The starting design is an 80-residue minibinder that lies against a bacterial HTH gntR-type domain-containing protein, using its first two helices and the loop that follows them.

Target sequence: MHVNPDLDKPIFIQIAEQLEDSVFTGVFQEEMKIPSTNEISALLHINPHTVLKGMNLLVDGDIIYKRRGLGMFVKEGAVERIRQKRQSQFYSQYVQALIQEALKLRISKEEIMMLIERGYEDECNPD

Starting binder sequence: MSREEEYERAFRELVRMLREAGPSSELARKLFELYIDPYPGFRGRSPEEKARIAREILEKYKLSDEIRRQIERVIEILER

This is the structural model for those sequences.
């Protein structure tokens, strides 16, 4: 039984995603020190080893790096790397789903293009 | 637009303003505390709790009038 796919995500992945979002949105700027494993563990009441596992995903992705004796810092270029990763996944995560649903509903390519154009207009002129 | 969408837009604008001002590491940690939605099984912060953290930022840090008004806007959205 599937209730909520996001509720089945491993905790360390969720930590990594929220830290990544914090970098992408600019909460933590490039070269800024981020909270330590112990600080995040205390804040969220999560085992420090689980927090570290999540942080290591960001290290492996060149989003953060360890500075010996000083802690973890946002790596230069991290925001652009996150943007590029998300752009490369955009088709598989969003466009494929949109096209598959449009085909089921018999929405033509031309209608989809009109809806996309309207969507951009609505976001740029929300009133 | 839902309250959640309105909050997210207001929060992103706040971060933009602070990015240009160059927030301290301490303020960035407080913003992270306000921003983060914990994993499933841990209760996320209620709007009331987030508003309390935002008010703590107003009280603890010296901020420009523009940034203070944006934080107040965030609080207003949270308390609707």
């Amino acid at each position: 039984m599937h209730v909520n796919p996001d509720l089945d995500k491993p905790i360390f992945i969720q930590i990594a995603e929220q830290l990544e979002d914090s970098v992408f949105t600019g909460v933590f700027q490039e070269e800024m020190k981020i909270p330590s494993t112990n600080e995040i563990s205390a804040l969220l009441h999560i085992n420090p080893h689980t927090v570290l596992k999540g942080m290591n995903l960001l290290v492996d992705g060149d989003i953060i790096y360890k500075r010996r004796g000083l802690g973890m810092f946002v790596k230069e270029g991290a925001v652009e790397r996150i943007r590029q990763k998300r752009q490369s996944q955009f088709y598989s995560q969003y466009v494929q789903a949109l096209i598959q649903e449009a085909l089921k509903l018999r929405i033509s390519k031309e209608e989809i293009m009109m809806l996309i154009e309207r969507g951009y207009e609505d976001e740029c002129n929300p009133d | 637009m839902s309250r959640e969408e309105e909050y997210e837009r207001a929060f992103r604008e706040l971060v933009r303003m602070l990015r240009e001002a160059g927030p301290s590491s301490e303020l960035a940690r407080k913003l992270f505390e306000l921003y983060i939605d914990p994993y499933p099984g841990f209760r996320g912060r209620s709007p009331e709790e987030k508003a309390r953290i935002a008010r703590e930022i107003l009280e603890k840090y010296k901020l420009s009038d523009e940034i203070r008004r944006q934080i107040e806007r965030v609080i207003e959205i949270l308390e609707r």

From binder helix 2, Phe32 sits among target Leu19, Ser22, Phe28 and Leu43, while Ala28 meets target Phe28 and Met32. Helix 1 runs along the target loop from Gly26 to Gln29, and the binder's own loop brings Ile36 against target Gln18 and Leu44. Binder Arg9 and Arg29 form salt bridges with target Glu123 and Glu39, respectively.

All structures, and all judgments of whether a swap helps, harms or preserves binding, are computed rather than measured. Each step is built on and compared with the baseline, the best design up to that point. Swaps are always in the binder, and target residues are labelled as such.

## Step 1: Arg19Lys and Tyr35Arg

The predicted effect of Arg19Lys with Tyr35Arg on binding is neutral. In helix 1, Lys19 keeps the backbone hydrogen bond to target Gln29. In helix 2, Arg35 replaces the tyrosine's packing against target Asp21 with a salt bridge. Tyr39 and Pro40 lose contacts, which may offset the new charge pair. The starting design remains the baseline.

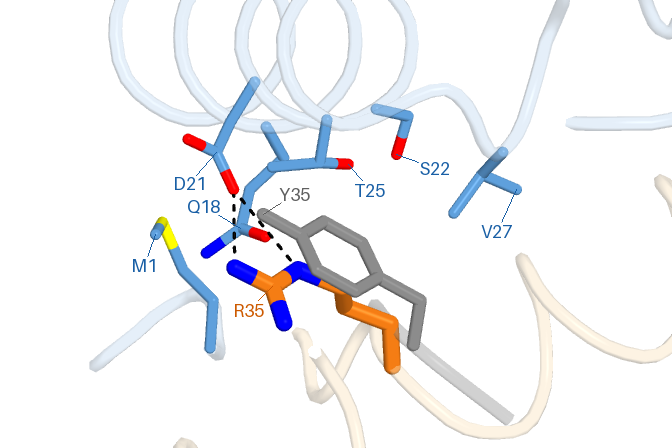
Tyr35Arg is shown with the old side chain gray, the new one orange, and target residues including Asp21, Ser22 and Thr25 blue. Here and below, any dashes link polar atoms that lie close in one sampled model; only those that persist from model to model count as bonds in the text.

## Step 2: Tyr39Leu

The Tyr39Leu mutant looks, by prediction, about level with the baseline. The loop tyrosine touches target Ile11, Gln14 and Ile46, whereas leucine meets target Gln14 and Ile15, apparently exchanging one largely nonpolar fit for another. Elsewhere, Tyr35 gains contact with target Ser22 and the Arg9 salt bridge is lost. The swap is not kept.

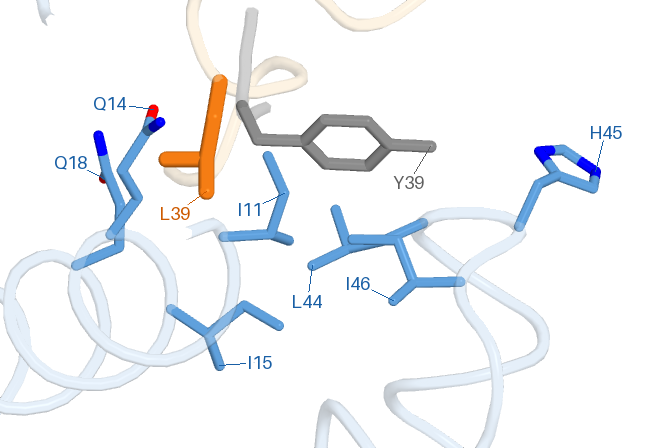
Tyr39Leu appears beside target Ile11, Gln14, Ile15 and Ile46.

## Step 3: Arg19Gly and Leu31Gln

With Arg19Gly and Leu31Gln in place, the binder is predicted to fall far short of the baseline. The variant cannot be placed reliably on the target. Glycine removes a side chain that rests on target Gln29 and may loosen helix 1, while glutamine makes a helix 2 position near target Val27 polar. Either could be responsible.

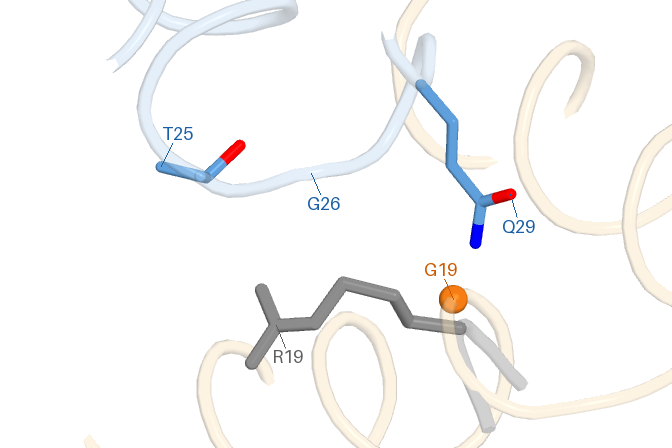
Arg19Gly is overlaid on the earlier pose near target Thr25, Gly26 and Gln29.

## Step 4: Ala28Leu and Ile36Phe

The computed binding verdict on Ala28Leu with Ile36Phe is a large decline. Both swaps enlarge residues already in contact, Ala28 with target Phe28 and Met32, and Ile36 with target Gln18 and Leu44. Crowding is a plausible cause, although no dependable complex emerges to show it.

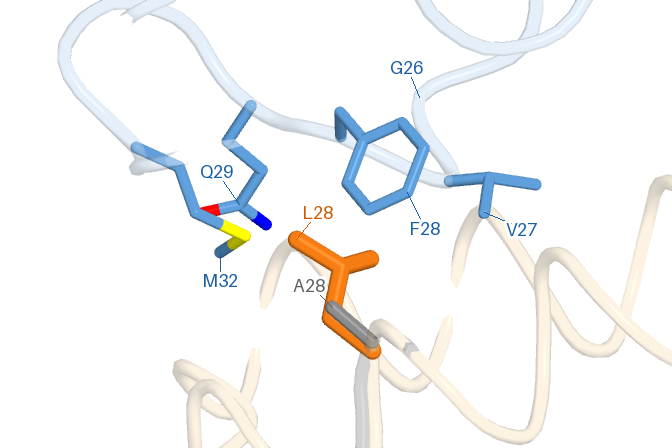
Ala28Leu is superimposed on the earlier pose beside target Val27, Phe28 and Met32.

## Step 5: Glu33Met and Ile36Phe

If the binder takes on Glu33Met and Ile36Phe, its engagement with the target is expected to be impaired. Glu33 in helix 2 lies against target Leu43, a neighbour that methionine could suit in principle. The new contacts are uncertain, but Phe36 recurs from the previous step, raising the possibility that a rigid ring fits poorly there.

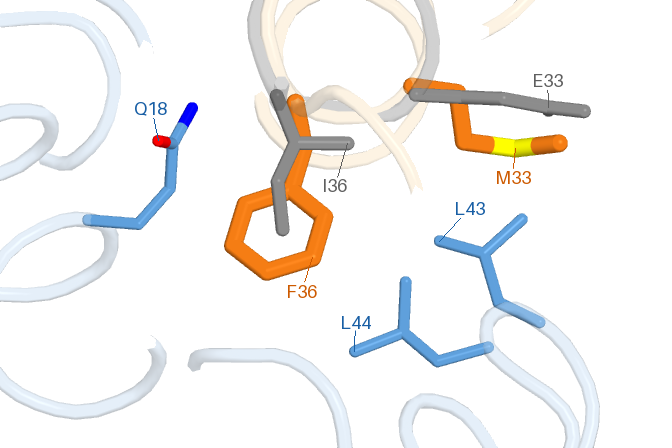
Ile36Phe and Glu33Met are shown with target Gln18, Leu43 and Leu44.

## Step 6: Tyr35Thr and Ile36Tyr

Should Tyr35Thr and Ile36Tyr be adopted, the target is predicted to be held more weakly. Threonine removes the ring lying against target Asp21, and position 36 again becomes aromatic. The binding geometry is unresolved, but the result is consistent with a preference for an aliphatic residue beside target Leu44.

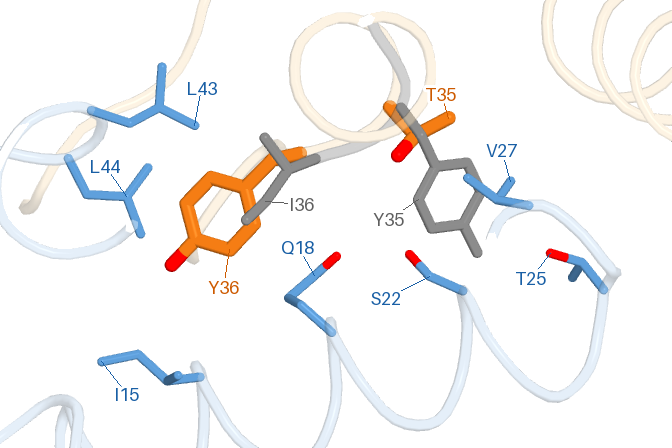
Tyr35Thr and Ile36Tyr appear with target Gln18, Ser22, Thr25 and Leu44.

## Step 7: Phe32Ile

The modelled effect of Phe32Ile on binding is strongly negative. The phenyl ring spans a mostly hydrophobic patch formed by target Leu19, Ser22, Phe28 and Leu43, and without it the binder finds no convincing placement. Since isoleucine is also hydrophobic, the ring's reach and flat shape probably matter.

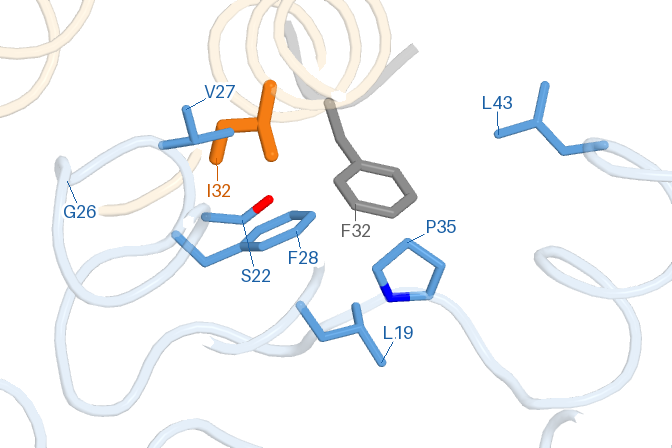
Phe32Ile is laid onto the earlier pose among target Leu19, Ser22, Phe28 and Leu43.

## Step 8: Tyr35Gln

The Tyr35Gln mutant looks like an improvement in predicted binding. Where tyrosine leans on target Asp21, glutamine hydrogen-bonds to target Ser22 and Thr25, whose hydroxyls are natural partners for an amide. Leu31, Arg43 and Arg45 also gain contacts, and Arg29 no longer sits close to the like-charged target Lys33. These changes appear to outweigh contacts lost at Asp37 and Pro38. This variant becomes the baseline.

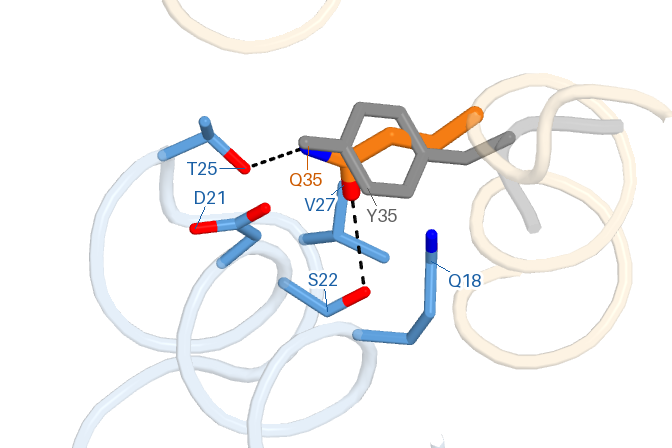
Tyr35Gln is shown beside target Asp21, Ser22 and Thr25.

## Step 9: Arg9Trp and Ala28Phe

With Arg9Trp and Ala28Phe in place, the modelled binder underperforms the baseline by a wide margin. Tryptophan cannot reproduce the helix 1 salt bridge to target Glu123, and phenylalanine adds bulk where alanine meets target Phe28 and Met32. Without a trustworthy structure, both explanations remain tentative.

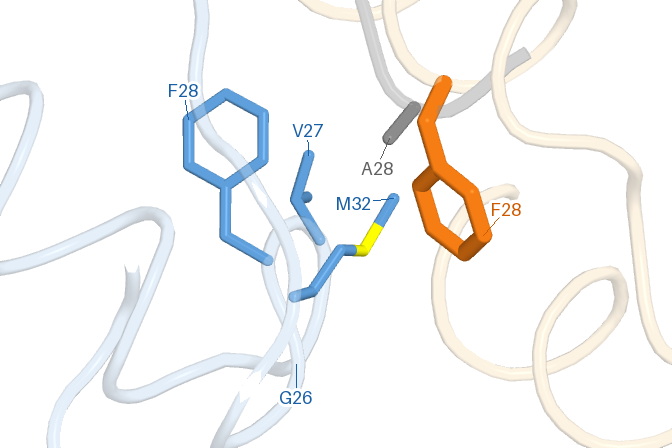
Ala28Phe appears with target Val27, Phe28 and Met32.

## Step 10: Glu33Ala and Arg43Lys

For Glu33Ala with Arg43Lys, the computed verdict is weaker binding. Ala33 hardly reaches target Leu43, against which the longer glutamate rests. In the loop, Lys43 retains contact with target His45 and adds a backbone hydrogen bond to it. The shortening at position 33 therefore seems the likelier cost.

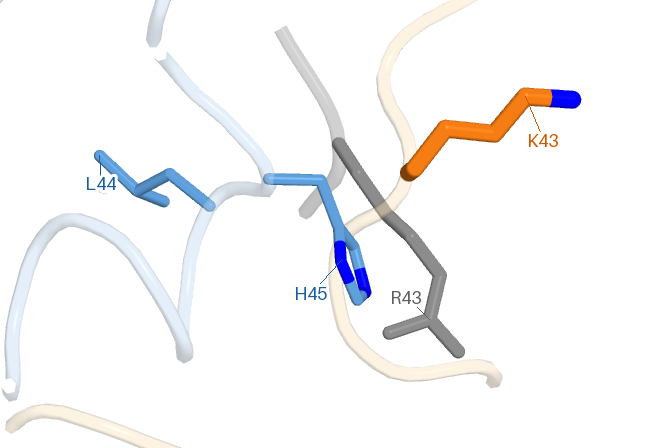
Arg43Lys is shown next to target Leu44 and His45.

## Step 11: Leu31Ala and Phe32Arg

If the binder takes on Leu31Ala and Phe32Arg, its predicted engagement is severely impaired. Alanine trims the side chain that meets target Val27, and arginine brings a charge to the hydrophobic patch around target Phe28. Burying that charge would probably be costly, although the variant's position on the target is undetermined.

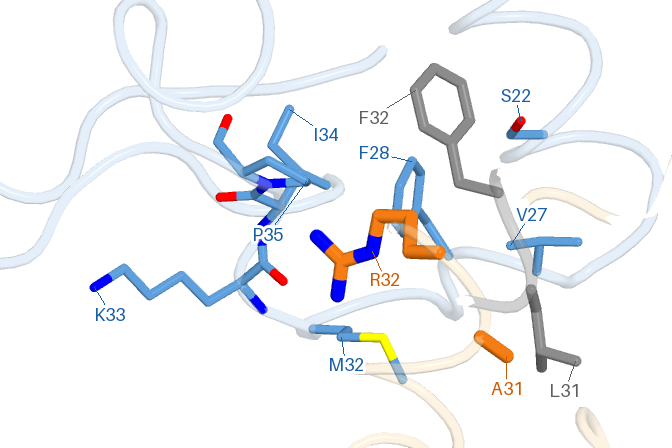
Phe32Arg and Leu31Ala are overlaid on the earlier pose near target Ser22, Val27 and Phe28.

## Step 12: Glu33Val and Gln35Leu

Should Glu33Val and Gln35Leu be adopted, the target is expected to be held far more weakly. Val33 only grazes target Leu43. Leu35 touches target Ser22 but cannot make glutamine's hydrogen bonds to target Ser22 and Thr25. Added hydrophobicity appears not to compensate for the lost reach and polar pairing.

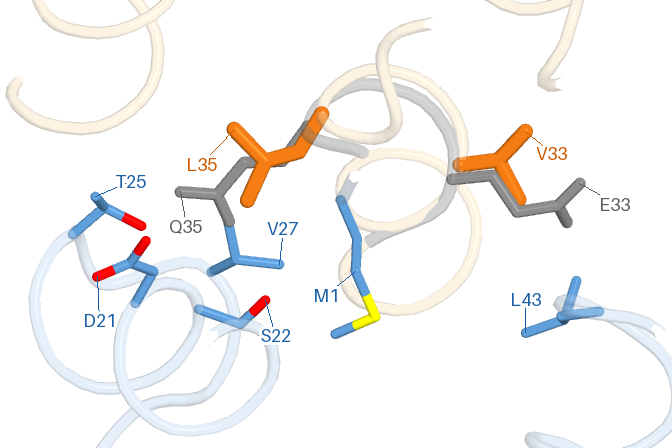
Gln35Leu and Glu33Val appear with target Ser22, Thr25 and Leu43.

## Step 13: Ser25Glu and Tyr39Leu

The predicted effect of Ser25Glu with Tyr39Leu on binding is positive. In helix 2, Ser25 hydrogen-bonds to the backbone of target Lys33, whereas Glu25 lies against that residue, with complementary charge but no modelled salt bridge. Tyr39 touches target Leu7 in this baseline, while Leu39 settles against target Gln14, Leu44 and Ile46. Tyr39Leu alone is neutral in step 2, so the gain may reflect Glu25, the pairing or the changed background. Both swaps are carried forward.

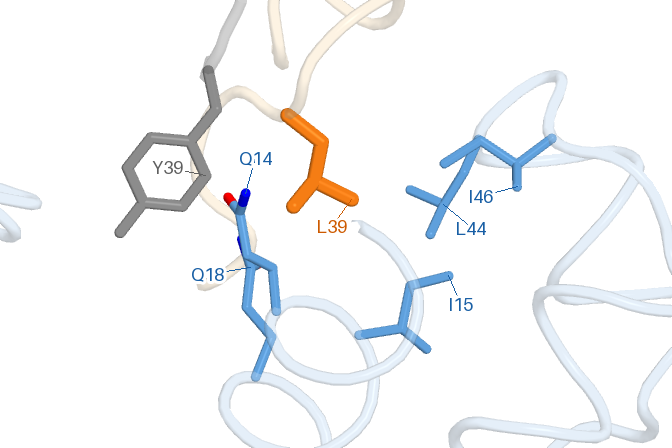
Tyr39Leu is shown near target Gln14, Leu44 and Ile46, with the old binder laid onto the new pose.

## Step 14: Glu4Ile and Phe32Thr

The mutant carrying Glu4Ile and Phe32Thr looks like a large setback in predicted binding. Glu4 in helix 1 merely brushes target Met1 and His2, whereas Phe32 is central to the interface. No reliable complex is obtained, but a small polar threonine leaving the hydrophobic patch uncovered is the more probable cause.

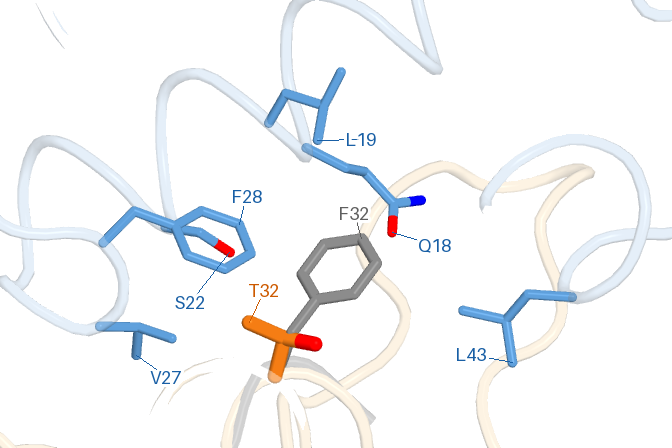
Phe32Thr is superimposed on the earlier pose among target Leu19, Phe28 and Leu43.

## Step 15: Gln35Ile and Asp37Val

With Gln35Ile and Asp37Val in place, the binder is computed to trail the baseline substantially. Ile35 forfeits the hydrogen bonds to target Ser22 and Thr25 and makes little contact in return, and Leu31 parts from target Val27. In the loop, Val37 preserves the backbone hydrogen bond to target Gln18. The contacts thus point toward position 35, without excluding an effect of valine on loop shape.

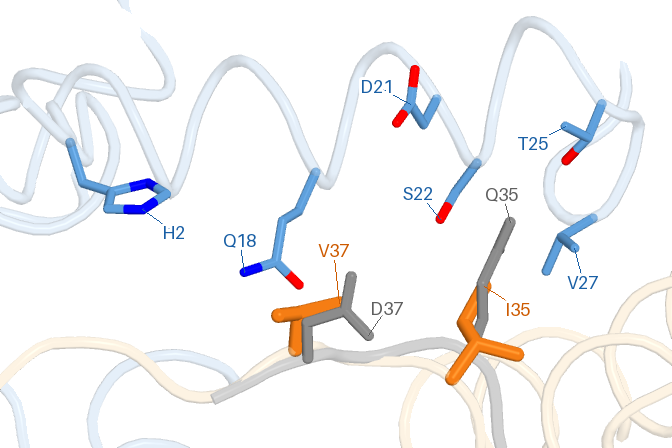
Gln35Ile and Asp37Val are shown with target Gln18, Ser22, Thr25 and Val27.

## Step 16: Val15His and Arg45Tyr

The computed verdict on Val15His with Arg45Tyr is improved binding. In helix 1, Val15 contacts target Gly26 and Val27, while His15 meets target Thr25. Loop position 45 scarcely touches target Leu43 with either side chain. Elsewhere, Arg12 gains a salt bridge to target Glu123, Arg9 reaches target Pro126, and Leu18 takes over from Arg19 the backbone hydrogen bond to target Gln29. Helix 1 may be better seated, although Gln35 loses its bond to target Ser22. Both swaps enter the baseline.

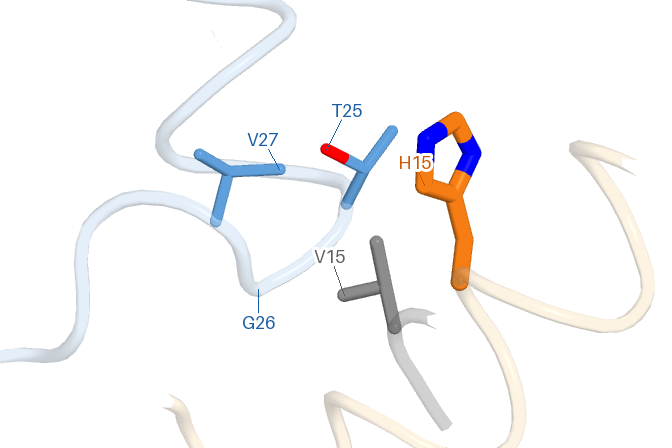
Val15His appears beside target Thr25, Gly26 and Val27.

## Step 17: Arg29Thr and Phe32His

If the binder takes on Arg29Thr and Phe32His, its engagement is expected to be greatly impaired. Arg29 in helix 2 bonds to the backbone of target Ile34, rests on target Pro35 and pairs with target Glu39. Threonine lacks the length and charge for this role, and histidine is smaller and more polar than Phe32. Both may contribute, but the variant's placement is too uncertain to tell.

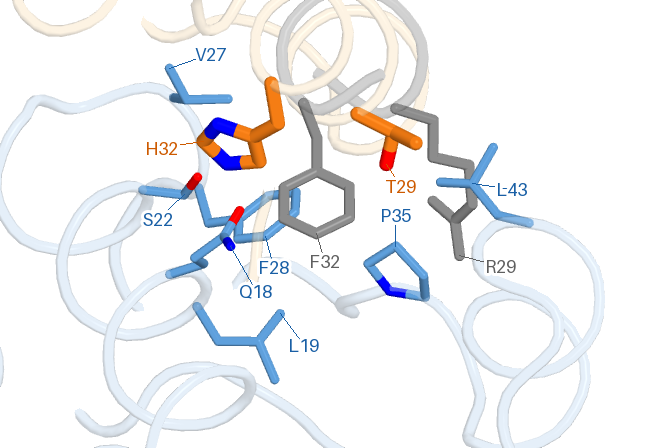
Phe32His and Arg29Thr are laid onto the earlier pose near target Leu19, Phe28, Pro35 and Leu43.

## Step 18: His15Ala

Should His15Ala be adopted, the target is predicted to be held much more weakly. Alanine still touches target Thr25, so the local contact does not explain the drop. Farther away, Arg12 loses its salt bridge to target Glu123 and Arg9 leaves target Pro126, although Phe11 and Gln35 gain contacts. The larger histidine may help position helix 1, and it is retained.

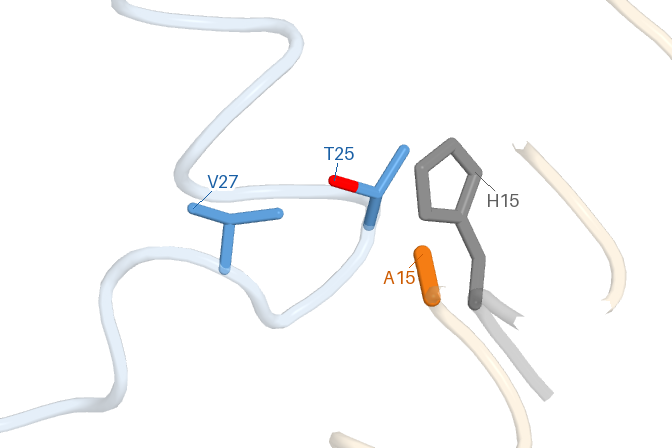
His15Ala is shown with target Thr25 and Val27.

## The best design and what the target favors

The best design is the step 16 variant, carrying Val15His, Ser25Glu, Tyr35Gln, Tyr39Leu and Arg45Tyr. Its predicted binding is far better than that of the start, and its interface is modelled with confidence.

Final binder sequence: MSREEEYERAFRELHRMLREAGPSEELARKLFELQIDPLPGFRGYSPEEKARIAREILEKYKLSDEIRRQIERVIEILER

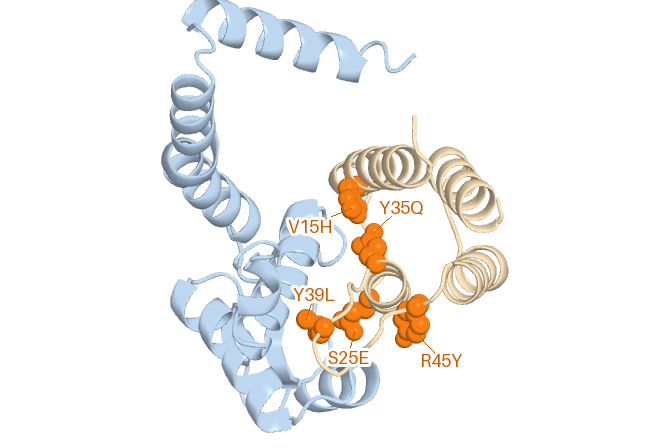
The whole final complex is shown with the target pale blue, the binder pale orange and the side chains that differ from the start as orange spheres.

The predictions favor an interface centered on Phe32, covering target Leu19, Phe28 and Leu43. Every variant replacing it fares far worse, including the single swap to isoleucine. Around it, they favor a small Ala28, an aliphatic Ile36, a residue at position 33 long enough to reach target Leu43, and arginines facing target Glu39 and Glu123, although these preferences rest on paired swaps.

Near target Thr25, single swaps support glutamine over tyrosine at position 35 and histidine over alanine at position 15. Both are polar side chains with some reach, though Gln35 is no longer a prominent contact in the final model. Glu25, Leu39 and Tyr45 are accommodated, but their individual benefits are not established. The predictions argue against added bulk at position 28, aromatic rings at 36, purely aliphatic residues at 35, and smaller or charged replacements for Phe32.